# Substitutions in a nanobody against holo-[acyl-carrier-protein] synthase

The target was holo-[acyl-carrier-protein] synthase from Verrucomicrobiota.

Target sequence: MDAISLPFKGPVLGIGVDIVSVSRIRELIERQGERFLNRVYTKAELEYCSKFKDPSERFAARFAAKEAVAKAFSTGIGEHLNWTSVGVVSGERGQPEVELDEKGKLLLYQVGGEHVAISLSHTEDSAIAFAVVVG

Starting nanobody, numbered sequentially along the chain: EVQLVESGGGLVQPGRSLTLSCAASGFTVSTSHLGWYRQAPGKQRELVAAISRTNTYIADSVKGRFTISRDNAKNSIYLQMNSLRPEDTALYYCARFRRVGGMMQVDVWGQGTQVTVSS

In silico complex, binder last:
Amino acid sequence: MDAISLPFKGPVLGIGVDIVSVSRIRELIERQGERFLNRVYTKAELEYCSKFKDPSERFAARFAAKEAVAKAFSTGIGEHLNWTSVGVVSGERGQPEVELDEKGKLLLYQVGGEHVAISLSHTEDSAIAFAVVVG
Amino acid sequence: EVQLVESGGGLVQPGRSLTLSCAASGFTVSTSHLGWYRQAPGKQRELVAAISRTNTYIADSVKGRFTISRDNAKNSIYLQMNSLRPEDTALYYCARFRRVGGMMQVDVWGQGTQVTVSS
Repeated sequence: MDAISLPFKGPVLGIGVDIVSVSRIRELIERQGERFLNRVYTKAELEYCSKFKDPSERFAARFAAKEAVAKAFSTGIGEHLNWTSVGVVSGERGQPEVELDEKGKLLLYQVGGEHVAISLSHTEDSAIAFAVVVG
Repeated sequence: EVQLVESGGGLVQPGRSLTLSCAASGFTVSTSHLGWYRQAPGKQRELVAAISRTNTYIADSVKGRFTISRDNAKNSIYLQMNSLRPEDTALYYCARFRRVGGMMQVDVWGQGTQVTVSS
């Protein structure tokens, strides 16, 4: 008997986690404004987060998500994966999901991956993201 | 025995469309990583499109013009090439990938099918 039947269809290829200070994201937004926001976040993420009266928690969670995904690929943000290559979108039940641009899709293909899964959480002070690349 | 057999190449005028086929034998396409490469005269082979169990990839140079698809019943993949240009002239290869050392590498090549785009 297999030990556990998981919903994933393939092996785990990589795992990443990142913790981000909400106050540091708020400071970046205050100091740099749209320059920071447009550099890091997709249009969909900007539209989603701007609906909240204090969007810094959600921006911080998405910042952490991009870093966690980059760590799960073991590449970091750079040549193979831009900040906006990783977009957090809402699934049917409102759960966070990852949408990759064409650069991110190439990277996923190159490592033999099929799916990137994330989980996000935050407090007033910190946001954390967990990412798994599945083959 | 594992084989990939390409077909559908030919001579076409610029702006026209062409569909390449790749029939696989010896393994199941639906659970495999496959792709299309092309090699123009004097150039290196380049990845044009790829398909995995759940995802596809299209190279930037042909995005919006080429698509890749799969027919599991025929155990085949296809490359749909629209709005063809002279620079798309190349020998097109079907390839299967295997993960080696954390990276996907081609372990089976087809023989190739020639696409020539000329007026």

All structures and binding effects described here were computed, and none was measured in an experiment.

## Candidate 1: M103R

In the starting nanobody, the first parent, M103 of CDR3 rested against target Q110. Replacing it with arginine left predicted affinity about level, and the parent was kept. R103 only grazed target L107, Q110 and V111, which suggested that the methionine's packing was worth little.

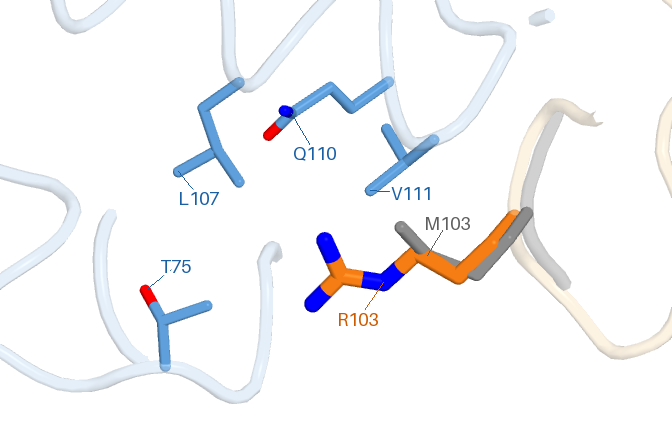
M103R is shown near target T75, L107, Q110 and V111, with the old side chain gray, the new one orange and target residues blue. Here and below, any dashes link polar atoms that lie close in one sampled model; some don't hold up in repeat predictions, and the text doesn't count them.

## Candidate 2: F97K

Lysine replaced F97, a CDR3 residue that lay against target Y109. The candidate performed much like the parent in silico and was not adopted. K97 still packed against Y109, probably through its hydrocarbon stem, so an aromatic ring seemed unnecessary. Elsewhere, binder R53 lost its hydrogen bond to the target G135 backbone, while binder M103 lost its packing and M104 its backbone hydrogen bond with target Q110.

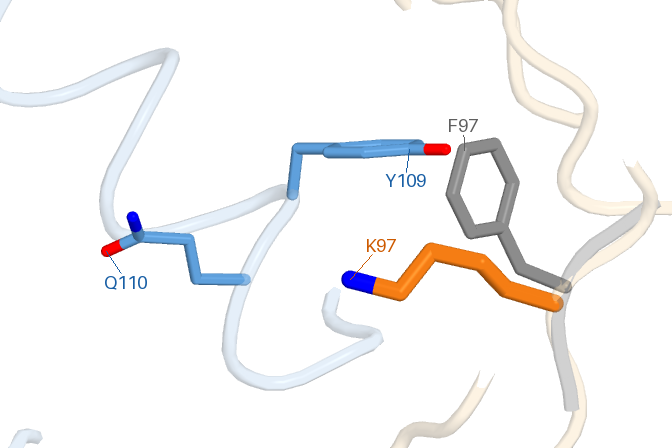
F97K is shown beside target Y109 and Q110.

## Candidate 3: R99W

R99 in CDR3 leaned on target L13 and hydrogen-bonded to the backbone of target V111. With tryptophan there, predicted affinity fell sharply, and arginine stayed. No reliable bound arrangement emerged, so contacts could not explain the loss. A rigid, bulky ring may have been unable to follow the path of the flexible arginine.

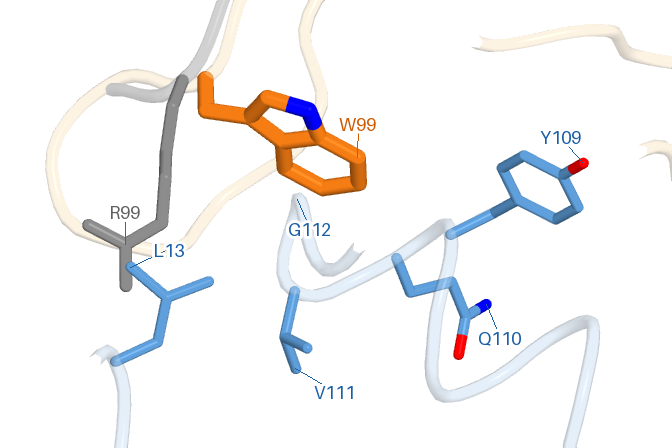
R99W is shown with target L13, Y109, Q110, V111 and G112.

## Candidate 4: H33Y

H33 in CDR1 contacted target G112 and hydrogen-bonded to target E114. The tyrosine variant was predicted to bind about as tightly as the parent, which remained in place. Y33 packed against target Y109 and G112 but lacked the bond to E114, so added ring contact may have offset a lost polar one.

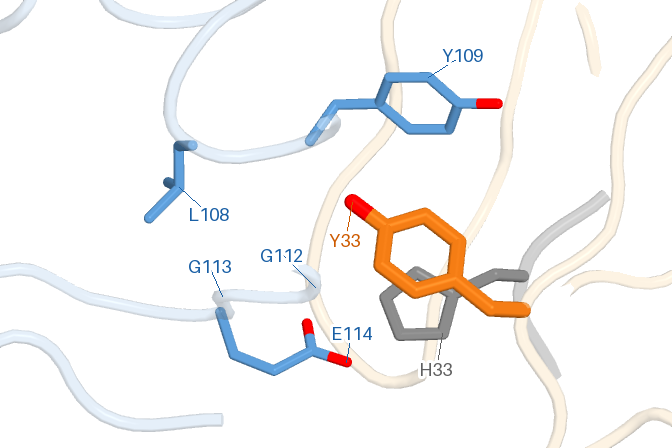
H33Y is shown among target L108, Y109, G112, G113 and E114.

## Candidate 5: H33F+V106P

Phenylalanine replaced binder H33, the neighbor of target G112 and E114, and proline replaced CDR3 residue V106, which had no lasting target contact. The pair outperformed the parent in silico and became the new parent.

F33 lay against target Y109, G112 and E114, while P106 likewise made no lasting contact. The backbones of binder L34 and I58 gained hydrogen bonds to target Y109 and E102, respectively, and binder Y57 gained packing against E102. A nonpolar ring may have seated better over the glycine, or proline may have stiffened CDR3, but neither substitution was tested alone.

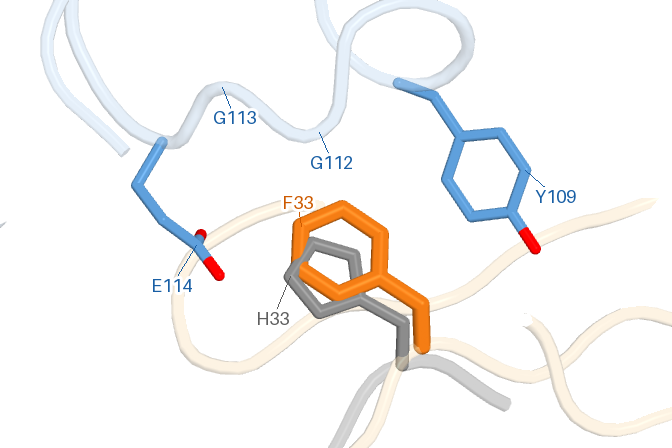
H33F is shown with target Y109, G112, G113 and E114.

## Candidate 6: Y57W

Y57 in CDR2 sat against E102 and L106 of a target helix. Predicted affinity rose with tryptophan, and the substitution was carried forward. W57 kept those contacts, reached target K105 and hydrogen-bonded to the E102 backbone, although binder I58 lost its bond to E102. The larger ring probably helped by covering more of the helix while offering an NH donor.

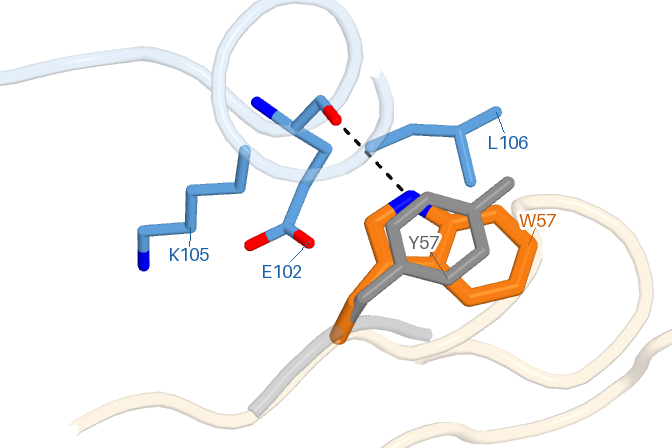
Y57W is shown against target E102, K105 and L106.

## Candidate 7: A50E

Glutamate replaced A50 of CDR2, whose methyl group packed against target Y109. This candidate was predicted to bind far more weakly and was dropped. It could not be placed on the target with confidence. One plausible cause was that a long, charged side chain had neither room nor enough water beside the tyrosine.

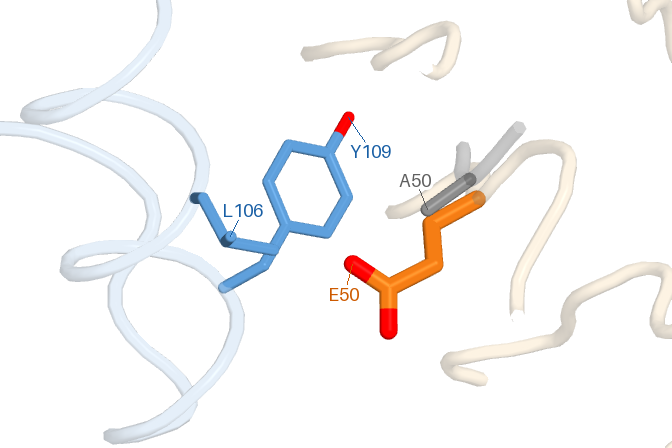
A50E is shown near target L106 and Y109.

## Candidate 8: F33Y

This substitution added a hydroxyl to binder F33, which covered target Y109, G112 and E114. Predicted affinity fell, so phenylalanine was retained.

Y33 still packed against Y109 and G112, and it hydrogen-bonded to E114 and to the backbones of target G112 and G113. Binder R53 also regained its bond to the target G135 backbone. However, the ring's packing against E114 was gone, and the new bonds may not have repaid the cost of stripping water from the hydroxyl.

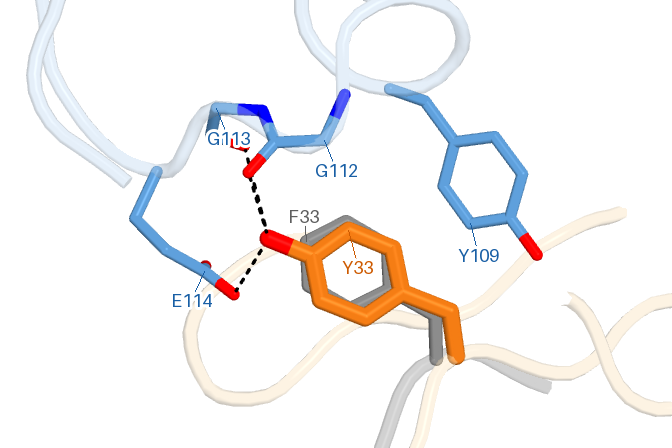
F33Y is shown beside target Y109, G112, G113 and E114.

## Candidate 9: F33Y+M103K

Tyrosine again replaced binder F33 over target Y109, G112 and E114, while lysine replaced binder M103 against target Q110. The combination underperformed the parent by a wide margin in silico and was set aside.

Y33 kept the ring's packing partners and hydrogen-bonded to E114 and the G112 backbone, and binder R53 bonded to the target G135 backbone. K103 only brushed Q110. Lysine apparently added to the tyrosine's penalty, but lost packing was an incomplete explanation, since M103R had been tolerated in the starting nanobody.

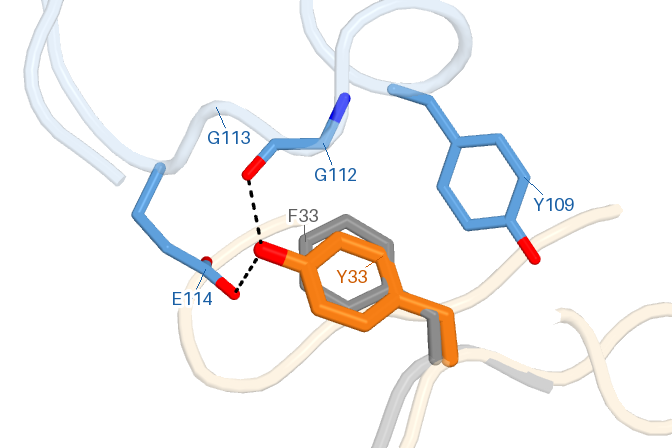
F33Y is shown with target Y109 and the stretch from G112 to E114.

## Candidate 10: F33H+F97V

Binder F33 and F97 both touched target Y109, and F33 also reached G112 and E114. With histidine and valine in their places, predicted affinity dropped steeply, and the parent stood.

H33 contacted G112 and hydrogen-bonded to E114, while V97 had no consistent target contact. Binder R53 gained bonds to the backbones of target K9 and G135. Withdrawing both rings from Y109 was a likely cause of the loss, though the share of each substitution was unresolved.

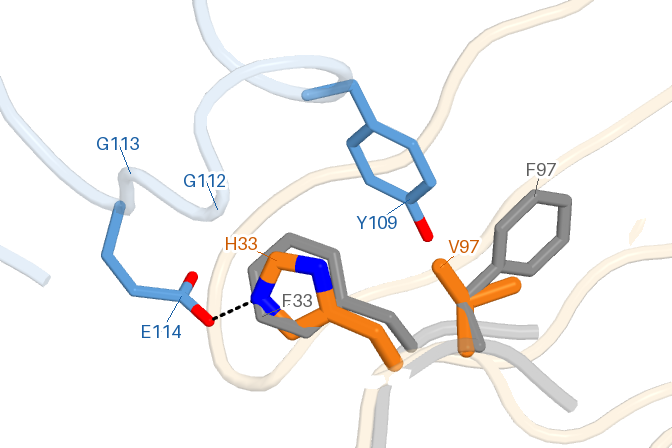
F33H+F97V is shown around target Y109, G112, G113 and E114.

## Candidate 11: F33I+A50W

Isoleucine replaced binder F33, which spanned target Y109, G112 and E114, and tryptophan replaced binder A50, also against Y109. Much weaker binding was predicted, and neither was kept. The modelled complex was too uncertain for contacts to be assigned. Tryptophan may have crowded Y109, or branched isoleucine may have been a poor substitute for a flat ring.

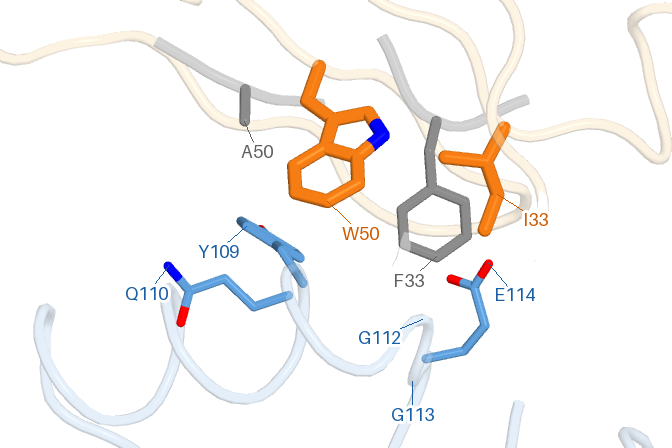
F33I+A50W is shown with target Y109, Q110, G112, G113 and E114.

## Candidate 12: R99N

Asparagine shortened the side chain of binder R99, which reached target L13 and the V111 backbone. The candidate underperformed in silico, leaving the parent unchanged. N99 made only glancing contact with V111, without the hydrogen bond or the L13 packing. It was probably too short to span the gap.

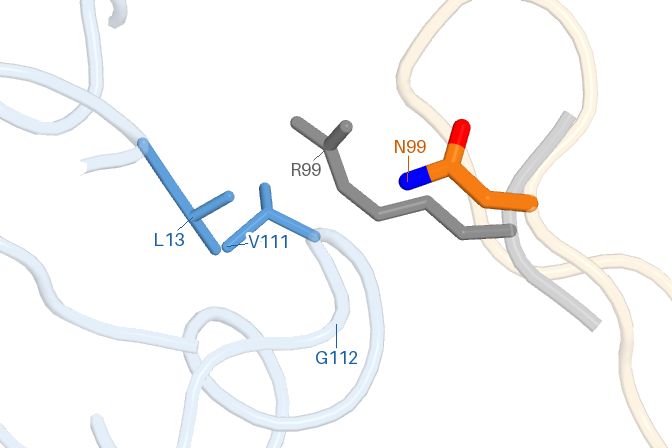
R99N is shown near target L13, V111 and G112.

## Candidate 13: I51F+R99K

I51 in CDR2 scarcely met target Y109, whereas binder R99 engaged target L13 and the V111 backbone. When they became phenylalanine and lysine, predicted affinity fell far below that of the parent, which was retained.

K99 kept the V111 bond but not the L13 packing, and F51 remained marginal to Y109. Binder L34 lost its bond to Y109, and binder T54 its bond to the target E114 backbone, although binder R53 gained a salt bridge with E114 and a bond to the target G135 backbone. Extra bulk at position 51 may have shifted CDR1 and CDR2, but a cost from lysine could not be excluded.

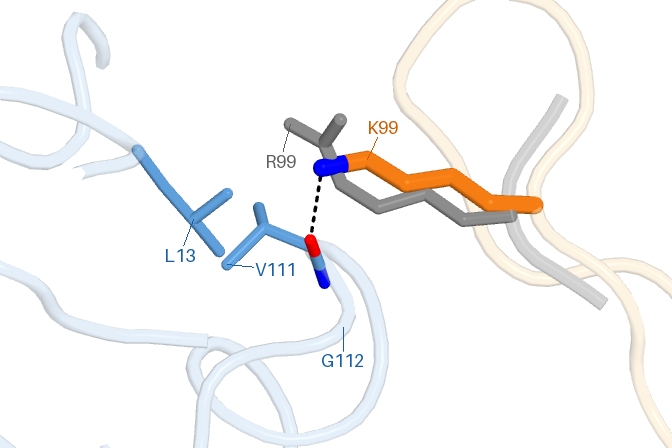
R99K is shown beside target L13, V111 and G112.

## Candidate 14: F97A

Alanine removed the ring of binder F97 from its place against target Y109. The candidate was predicted to bind more tightly and became the parent. A97 hardly touched Y109, so its direct contacts did not explain the gain. With binder F33 already against that tyrosine, a smaller residue may have relieved crowding. The F33H+F97V candidate, by contrast, had lacked that support from F33.

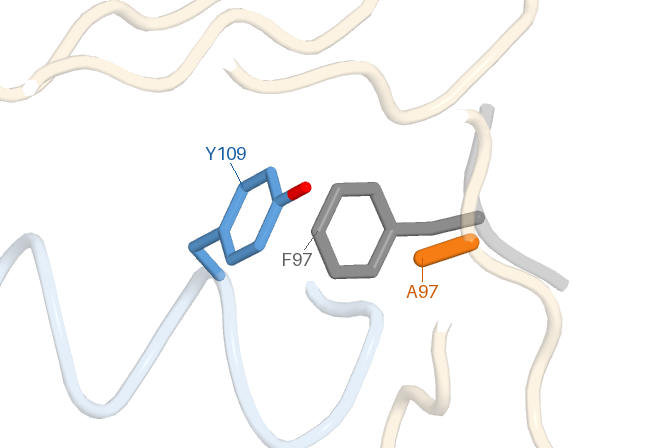
F97A is shown next to target Y109.

## Candidate 15: R99K+G102L

Lysine replaced binder R99, which in this parent bonded to the target V111 backbone without packing against L13. Leucine replaced G102 of CDR3, which skimmed target Q110 and V111. Predicted affinity was essentially unchanged, and the parent was kept.

K99 preserved the hydrogen bond, and L102 touched the target as lightly as glycine had. A long, flexible donor therefore seemed sufficient at position 99. This pointed toward I51F as the problem in I51F+R99K, although the parents differed.

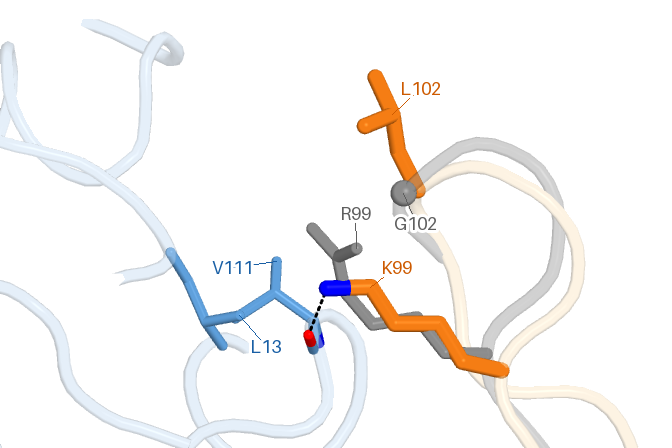
R99K+G102L is shown with target L13 and V111.

## H33F+Y57W+F97A+V106P

Candidate 14 was the best design overall. It had a confidently modelled interface and was predicted to bind far more tightly than the starting nanobody.

Final sequence: EVQLVESGGGLVQPGRSLTLSCAASGFTVSTSFLGWYRQAPGKQRELVAAISRTNTWIADSVKGRFTISRDNAKNSIYLQMNSLRPEDTALYYCARARRVGGMMQPDVWGQGTQVTVSS

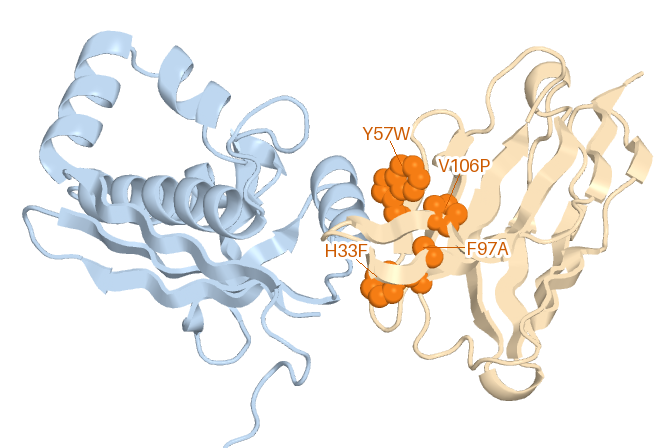
The final complex is shown with the target pale blue, the binder pale orange and the side chains that differ from the start as orange spheres.

## What the predictions favored for this target

The predictions favored aromatic rings at particular binder positions: phenylalanine at 33, over target Y109, G112 and E114, and tryptophan at 57, along target E102, K105 and L106. Beside Y109, they preferred small alanines at binder positions 50 and 97. Position 99 did best with a long donor, arginine or possibly lysine, that reached the target V111 backbone.

In the final model, binder S52, R53, T54 and N55 hydrogen-bonded to target E114, and the backbones of binder L34, I58 and M104 bonded to target Y109, E102 and Q110, respectively. These positions were never varied, so their side-chain preferences remained untested.

The predictions disfavored glutamate at position 50, tyrosine in place of phenylalanine at 33, and short or bulky aromatic residues at 99. Large rings at 50 and 51 were also suspect, though tested only alongside other substitutions. Overall, a close fit in shape appeared to be a better guide to predicted affinity than added hydrogen bonds.